Mutating a helical minibinder against an archaeal MazF family protein

The starting design was a 63-residue minibinder with two helices joined by a short loop. Both helices lay against the target, a MazF family transcriptional regulator from unclassified Candidatus Altiarchaeales.

Target sequence: MSTDYMQKDILLVKFPFTDFQGFKKRPVIVISNDEYNSKTLDLVVCAITSNLSYKDYSVLISNDDLDDGYLIKESLIKTSHIATISKRIVIKKIASLNDEKFKEVKENLRLLFKLSGADDKDTSQEGDD

Starting binder sequence: EEDEEDEKELIRVLFFIVKRNLKTTIEFAKFAKEQGNDKLLKIYIEQIYDLIKQLKYLIKQMQ

Backbone model:
């Protein structure tokens, strides 16, 4: 598949400004699985910011956490900021997150929505029935 | 003329994206409210506000 955005890819995307200054370029990380990614014109993503003051529901990343590419600054993946975007607004891939750090992203998403996987892990030996 | 049509198409694509994300973010806010998670609810209300501003901008660009 040559249209090639994969889970864990960090992409630069074009987003509108609210103040008439044109479109802002923003980094995002792909969280949708690769079956979805290959079959649709859409990607499900989380926003990335270099503003480190909003750490709730966020995963801190640096260049040590990348399999590929480069970030100018230490950044937060905002797991509470989920969007579906069209591949048409992607400017380019800028990096890939490594598997170990992406496990943190997945865990934050599980906790955000209280999905059973996160709870089951914490209480697996109890088998709270 | 081609440039103008390309810009109109981009605006329509962005309008669709923002409108869909507004709908899903409202559902995330409902989830946060149901869970009694006031911190998360405030986060989604701020996102809803920003999406509404983006939508208003895009509507003006389509006129």
């Amino acid at each position: 598949m040559s249209t090639d955005y994969m889970q864990k890819d960090i992409l630069l995307v074009k987003f509108p400004f609210t103040d008439f200054q044109g479109f802002k370029k923003r980094p995002v990380i792909v969280i949708s699985n690769d079956e979805y990614n290959s079959k649709t014109l859409d990607l499900v993503v989380c926003a990335i910011t270099s503003n480190l003051s909003y750490k709730d529901y966020s995963v801190l990343i640096s260049n040590d956490d990348l399999d590929d590419g480069y970030l100018i600054k230490e950044s937060l993946i905002k797991t509470s900021h989920i969007a579906t975007i069209s591949k048409r607004i992607v400017i380019k891939k800028i990096a890939s997150l490594n598997d170990e750090k992406f496990k943190e992203v997945k865990e934050n998403l599980r906790l955000l929505f209280k999905l059973s996987g996160a709870d089951d892990k914490d209480t697996s030996q109890e088998g709270d029935d | 003329e081609e440039d103008e049509e390309d810009e109109k198409e981009l605006i329509r694509v962005l309008f669709f994206i923002v409108k869909r994300n507004l709908k899903t973010t409202i559902e995330f806010a409902k989830f946060a409210k149901e869970q009694g998670n006031d911190k998360l609810l405030k986060i989604y209300i701020e996102q809803i506000y920003d999406l509404i501003k983006q939508l208003k901008y895009l509507i003006k660009q389509m006129q």

All structures and binding changes described here were predicted by a computational model, and none was observed experimentally.

On the binder's first helix, Leu10, Leu14 and Ile17 covered a largely hydrophobic patch that included target Pro16, Phe23, Ile85 and Ile89. Binder Glu9 and Arg20 formed salt bridges with target Arg88 and Asp42, respectively, and binder Phe28 and Phe31 met target Phe113. On the second helix, Leu40 and Ile43 rested against target Tyr57, while binder Tyr44 and Gln47 hydrogen-bonded to the backbone of target Ser80. The far end of that helix returned to target Pro16. This design was the first reference, meaning the best design so far, on which each trial was built and against which it was judged.

Trial 1. In the Arg20Tyr variant, predicted binding was weaker than in the reference. Both side chains touched target Thr84 from the first helix, but only arginine formed a salt bridge with target Asp42. Losing that charge pair was the likely cost, and Arg20 was retained.

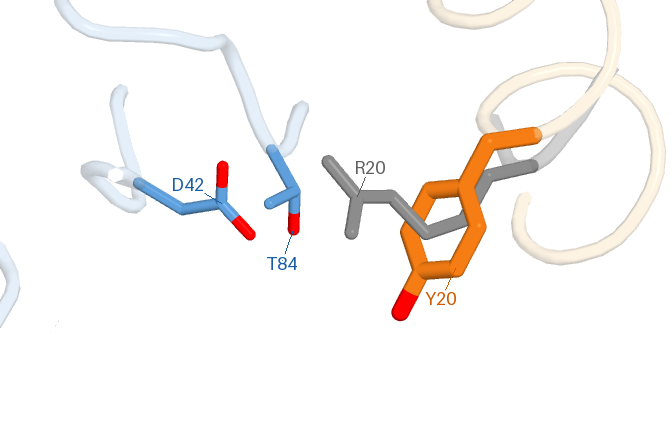
Arg20Tyr beside target Asp42 and Thr84, with the old side chain in gray, the new one in orange and target residues in blue. These views use one predicted model apiece and draw its polar contacts as dashes; the text counts only contacts that most of the models share.

Trial 2. Following Tyr44Leu, the modelled complex was less stable. Tyrosine had lain against target Ser80 and hydrogen-bonded to its backbone. Leucine has neither the ring nor the hydroxyl, but the variant could not be placed reliably on the target, so it was unclear which loss mattered. The mutation was dropped.

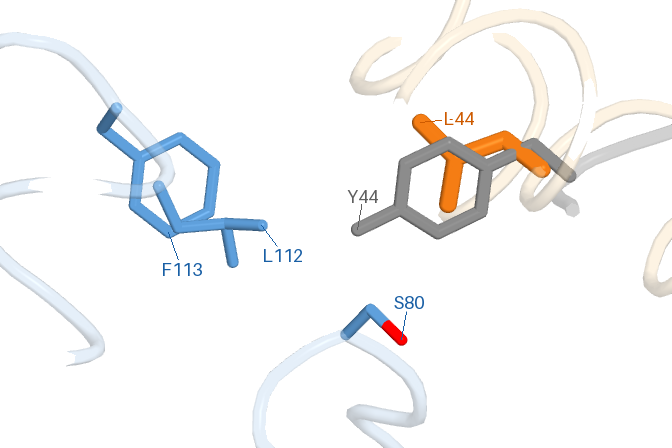
Tyr44Leu with target Ser80, Leu112 and Phe113.

Trial 3. The predicted effect of Ile17Met was stronger binding. Methionine kept isoleucine's contacts with target Ile85 and Ile89 but not Ser86, and binder Val13 came into contact with target Arg88. A flexible, unbranched side chain may have let the first helix settle more comfortably against the target strand. This variant became the reference.

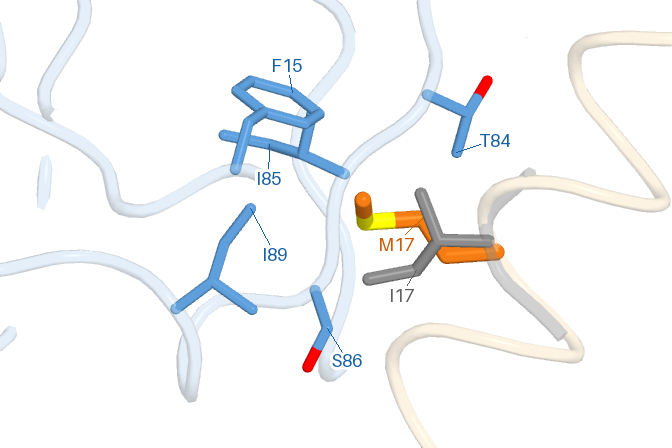
Ile17Met among target Ile85, Ser86 and Ile89.

Trial 4. With Leu40Lys and Lys53Ser in place, computed binding fell sharply. In the reference, binder Leu40 sat against target Tyr57 and Leu112, and binder Lys53 paired with target Asp19. The variant had no dependable binding geometry. A charge in a hydrophobic site or the loss of the salt bridge could have been responsible, and neither mutation was kept.

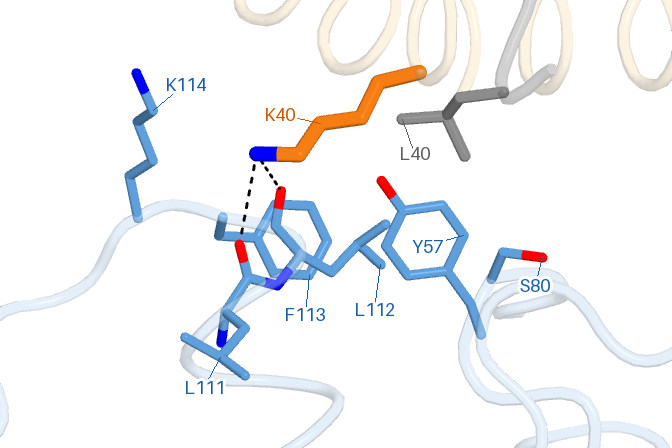
Leu40Lys with target Tyr57, Leu112 and neighboring residues.

Trial 5. When Phe31Leu and Leu40His were put into the binder, predicted affinity dropped steeply. Phe31 had only grazed target Leu112, whereas Leu40 engaged both that residue and target Tyr57. This cast suspicion on the more polar histidine, although the paired mutations and an uncertain pose prevented firm attribution. The reference stood.

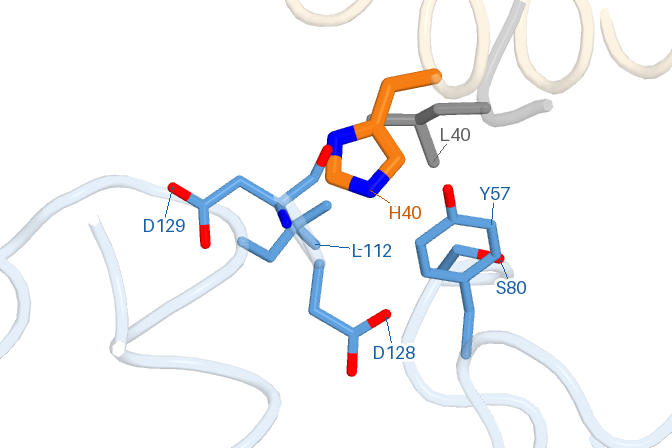
Leu40His with target Tyr57, Ser80 and Leu112.

Trial 6. Glu9Tyr and Ile43Leu on the binder left predicted binding about level with the reference. Tyr9 replaced the salt bridge to target Arg88 with a hydrogen bond, while binder Val13 lost touch with that arginine. Leu43 leaned on target Tyr57 as isoleucine had. The exchanges appeared roughly equivalent and were not carried forward.

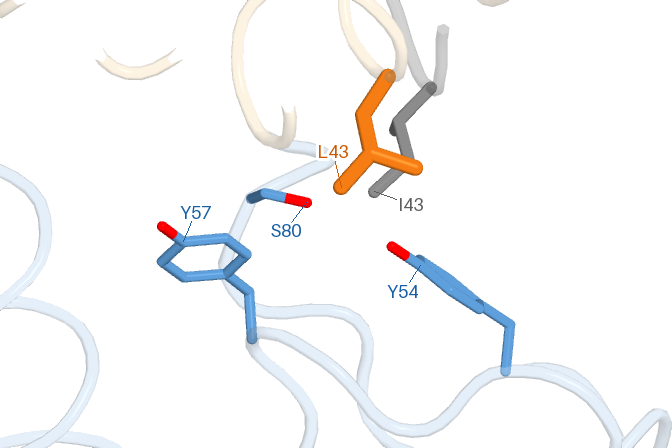
Ile43Leu near target Tyr54, Tyr57 and Ser80.

Trial 7. In the variant combining Met17Phe, Asn21Leu, Phe31Tyr and Leu40Tyr, modelled binding was far weaker. No trustworthy pose emerged. Leucine could not supply the side-chain hydrogen bond from Asn21 to the backbone of target Thr84, and rings at binder positions 17 and 40 may have crowded sites previously filled by slimmer residues. The causes could not be separated, and the set was discarded.

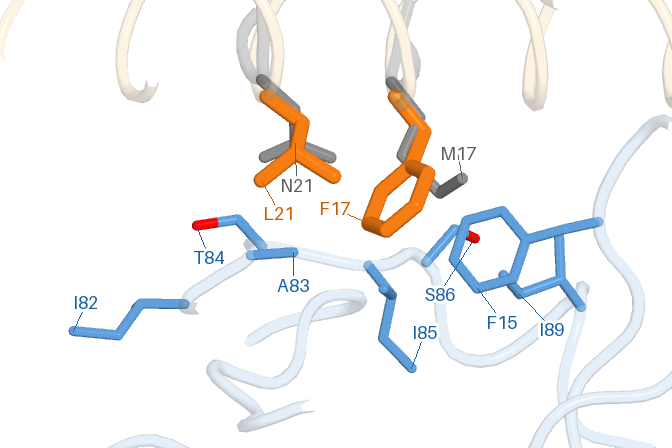
Met17Phe and Asn21Leu, laid onto the earlier design's pose, near target Ala83, Thr84, Ile85 and Ile89.

Trial 8. Following Gln47Glu, the complex was predicted to be about equally stable. This second-helix position touched target His81 with either side chain. The two are similar in shape, and the added negative charge found no salt bridge. Gln47 stayed.

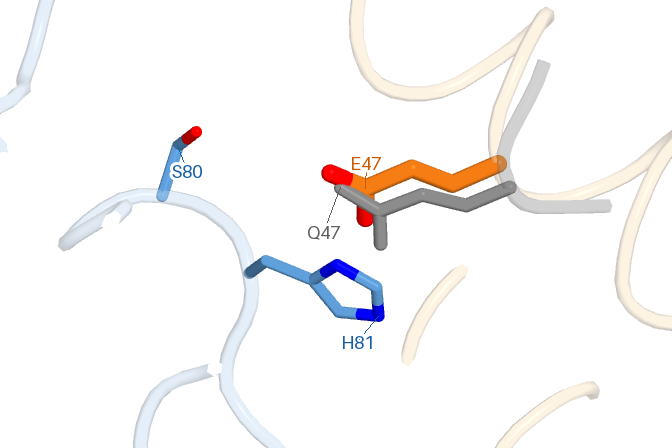
Gln47Glu beside target Ser80 and His81.

Trial 9. The computed effect of Leu14Phe was tighter binding. Phenylalanine preserved leucine's contacts with target Pro16, Phe23 and Ile89 and also reached target Lys14 and Phe15. The broad ring probably covered this largely nonpolar patch more completely. Phe14 joined Met17 in the new reference.

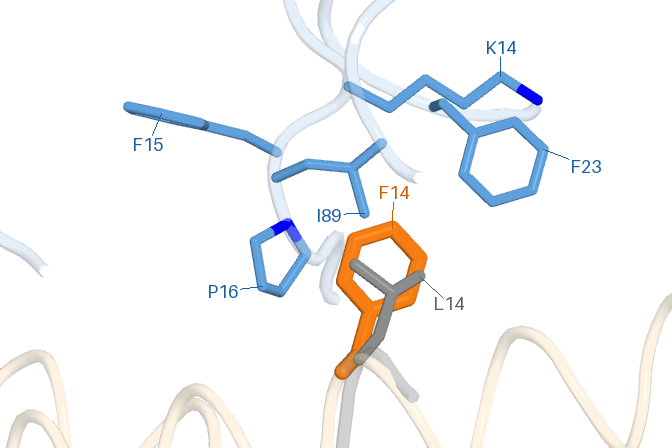
Leu14Phe among target Lys14, Phe15, Pro16, Phe23 and Ile89.

Trial 10. With Val18Ala and Tyr57Met in place, predicted binding rose. Binder Val18 had only brushed target Pro16, and alanine made no lasting contact. Near the end of the second helix, binder Tyr57 had touched target Phe17, whereas methionine met target Thr18 and Phe20. Binder Gln61 also reached that Phe20. A better fit to this target loop was plausible, though neither mutation was tested alone. Both entered the reference.

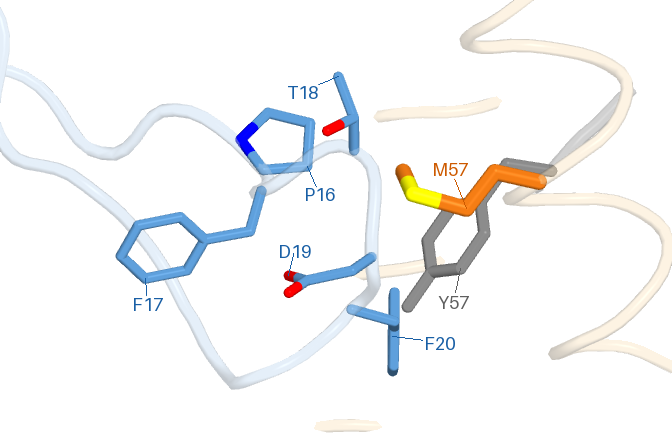
Binder Tyr57Met against target residues Pro16 through Phe20.

Trial 11. When Met17Gln was introduced, computed affinity roughly held. Glutamine stayed against target Ile85, gave up Ile89 and hydrogen-bonded to the Ser86 backbone, while binder Phe14 lost contact with target Phe15. The polar bond may have offset the reduced packing. The reference kept methionine.

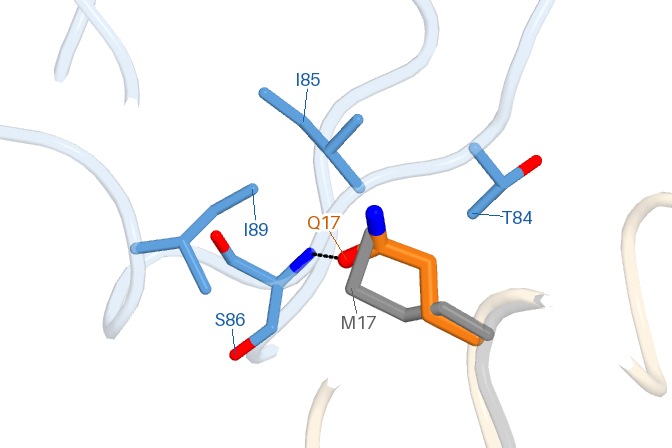
Met17Gln with target Thr84, Ile85, Ser86 and Ile89.

Trial 12. Leu40Phe on the binder sent predicted binding far below the reference. The ring still touched target Tyr57 and Leu112, and binder Tyr44 gained a contact with the latter. However, target Tyr57 lost both its hydrogen bond with binder Asn37 and its contact with binder Ile43. Extra bulk seemed to disturb the neighbors even though the residue remained hydrophobic, so Leu40 was retained.

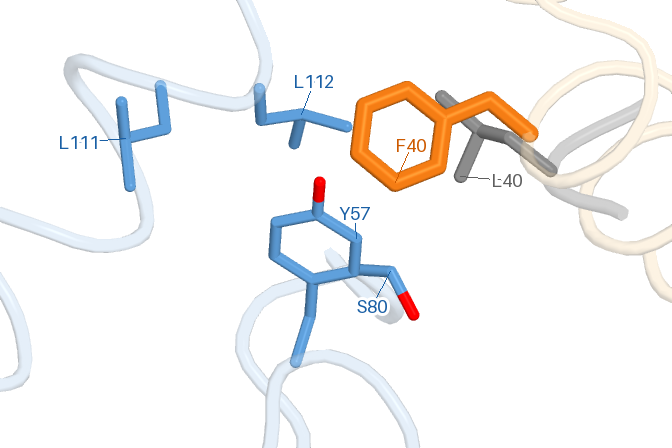
Leu40Phe with target Tyr57, Ser80, Leu111 and Leu112.

Trial 13. In the variant carrying Asn37Lys and Leu58Ile, the modelled association was weaker. In the binder's loop, lysine gave up asparagine's hydrogen bond to target Tyr57 and only skimmed target Leu111, Leu112 and Lys114. Binder position 58 lost a marginal contact with target Phe20. The hydrogen bond looked like the greater loss, but this was not isolated. Both mutations were dropped.

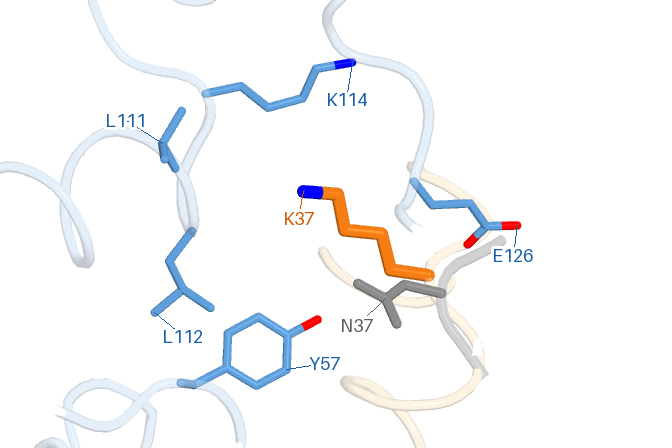
Asn37Lys near target Tyr57, Leu111, Leu112 and Lys114.

Trial 14. Following Leu10Met, Phe28Met, Leu40Phe and Met57Gln, the computed complex was much less stable. Binder position 10 shifted from target Lys14 and Phe23 to Ile89. Binder Met28 and Gln57 made only glancing contacts where their predecessors had packed, and Phe40 lost target Leu112. Binder Ile43 gained target Ser80, but binder Phe31 left target Phe113, and the Gln35 and Asn37 side chains lost their hydrogen bonds. Leu40Phe had been very damaging alone, so the others' share was unknown. None was kept.

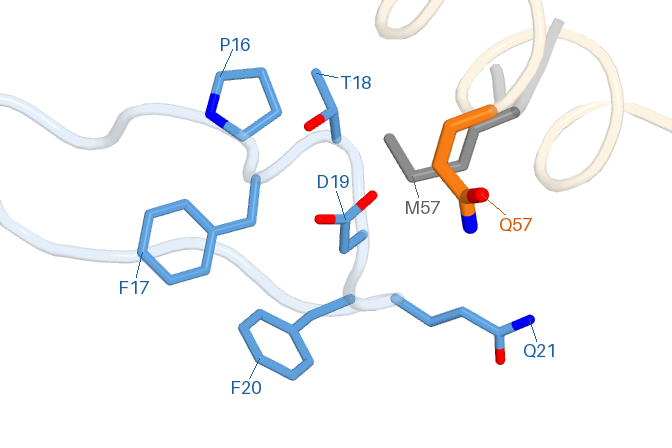
Met57Gln beside target residues Pro16 through Gln21.

Trial 15. The predicted effect of Phe31Tyr with Tyr44Ser was weaker binding. Tyr31 stayed on target Phe113 and added a hydrogen bond to its backbone, while the small Ser44 no longer reached target Ser80. Binder Asn37 switched its hydrogen bond from target Tyr57 to the Leu112 backbone, and binder Gln35 let go of target Lys114. The new contacts apparently did not repay those lost, and the reference was unchanged.

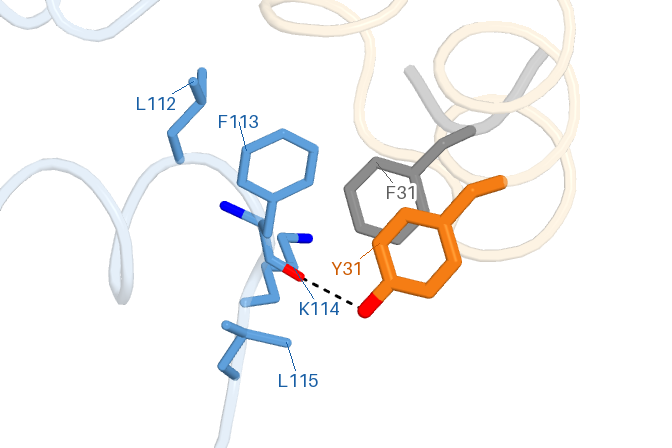
Phe31Tyr with target Leu112, Phe113, Lys114 and Leu115.

Trial 16. With Leu40Trp in place, modelled binding fell heavily. Tryptophan kept leucine's partners and even hydrogen-bonded to target Tyr57, but binder Asn37 lost its own bond to that residue. Farther away, binder Phe14 and Met57 parted from target Phe15 and Phe20, respectively. This suggested that an oversized side chain could shift the binder along much of the interface. Leucine stayed.

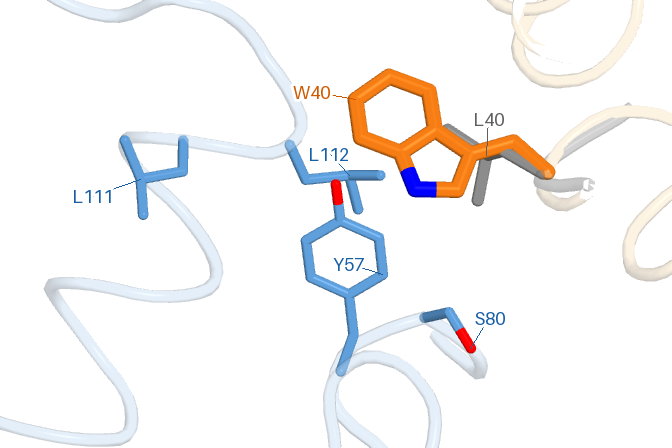
Leu40Trp with target Tyr57, Ser80, Leu111 and Leu112.

Trial 17. When Glu7Arg, Val13Ile, Met17Gln and Tyr44Phe were put into the binder, predicted affinity rose. Arg7 lost glutamate's contact with target Phe23, and Ile13 lay against target Arg88 as valine had. Gln17 again traded target Ile89 for a hydrogen bond to the Ser86 backbone. Phe44 lost the bond to target Ser80 and only lightly touched it and target Leu112. These contacts did not readily explain the gain, and Met17Gln alone had been neutral. All four mutations passed into the reference.

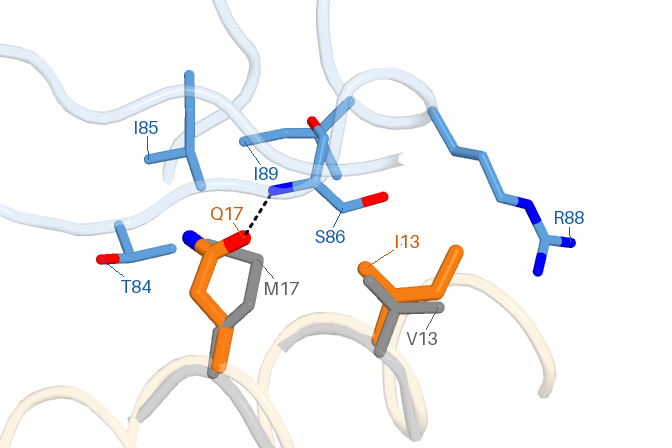
Met17Gln and Val13Ile near target Ile85, Ser86, Arg88 and Ile89.

Trial 18. Glu2Leu and Tyr49Asp on the binder left computed binding essentially flat. Leu2 reached target Phe23 where glutamate had made no persistent contact, while position 49 stayed off the interface with either residue. A contact so near the chain's end may have been worth little. Neither mutation was adopted.

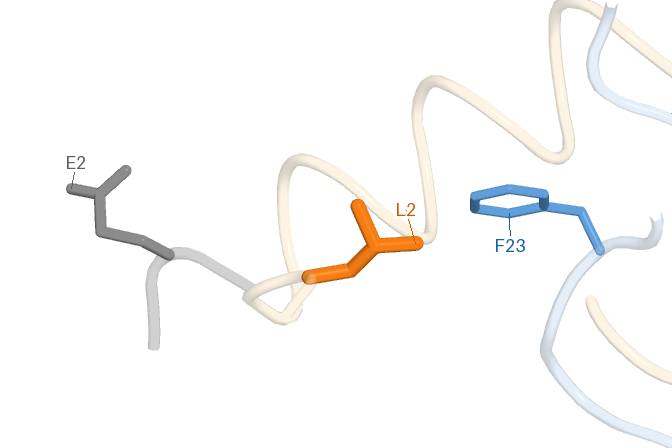
Glu2Leu beside target Phe23, with the old binder laid onto the new pose.

The best design was the one from trial 17. Relative to the start, it carried Glu7Arg, Val13Ile, Leu14Phe, Ile17Gln, Val18Ala, Tyr44Phe and Tyr57Met. Its predicted binding was far better than that of the starting design, and its interface was modelled with confidence.

Final binder sequence: EEDEEDRKELIRIFFFQAKRNLKTTIEFAKFAKEQGNDKLLKIFIEQIYDLIKQLKMLIKQMQ

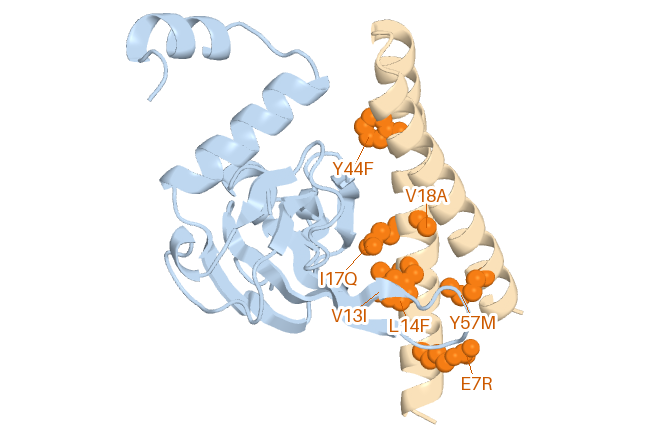
The whole final complex, with the target in pale blue, the binder in pale orange and side chains that differ from the start as orange spheres.

On the binder's first helix, the predictions favored phenylalanine at position 14, over the patch around target Pro16 and Ile89, and a flexible, unbranched methionine or glutamine at 17, beside target Ile85. They also favored Arg20 opposite target Asp42. The best design retained Asn21 against the target Thr84 backbone and Phe28 and Phe31 against target Phe113, although these were only ever changed in combinations.

Around the loop and second helix, the predictions favored leucine at binder position 40, against target Tyr57 and Leu112, with the neighboring Asn37 hydrogen bond intact. Position 44 appeared to need an aromatic ring more than a hydroxyl, and binder Met57 was favored together with Ala18. The clearest thing to avoid was a bulky ring at position 40, and variants with lysine or histidine there also fared badly. Added contacts did not ensure better predicted binding, particularly when they displaced those the binder already made with target Tyr57.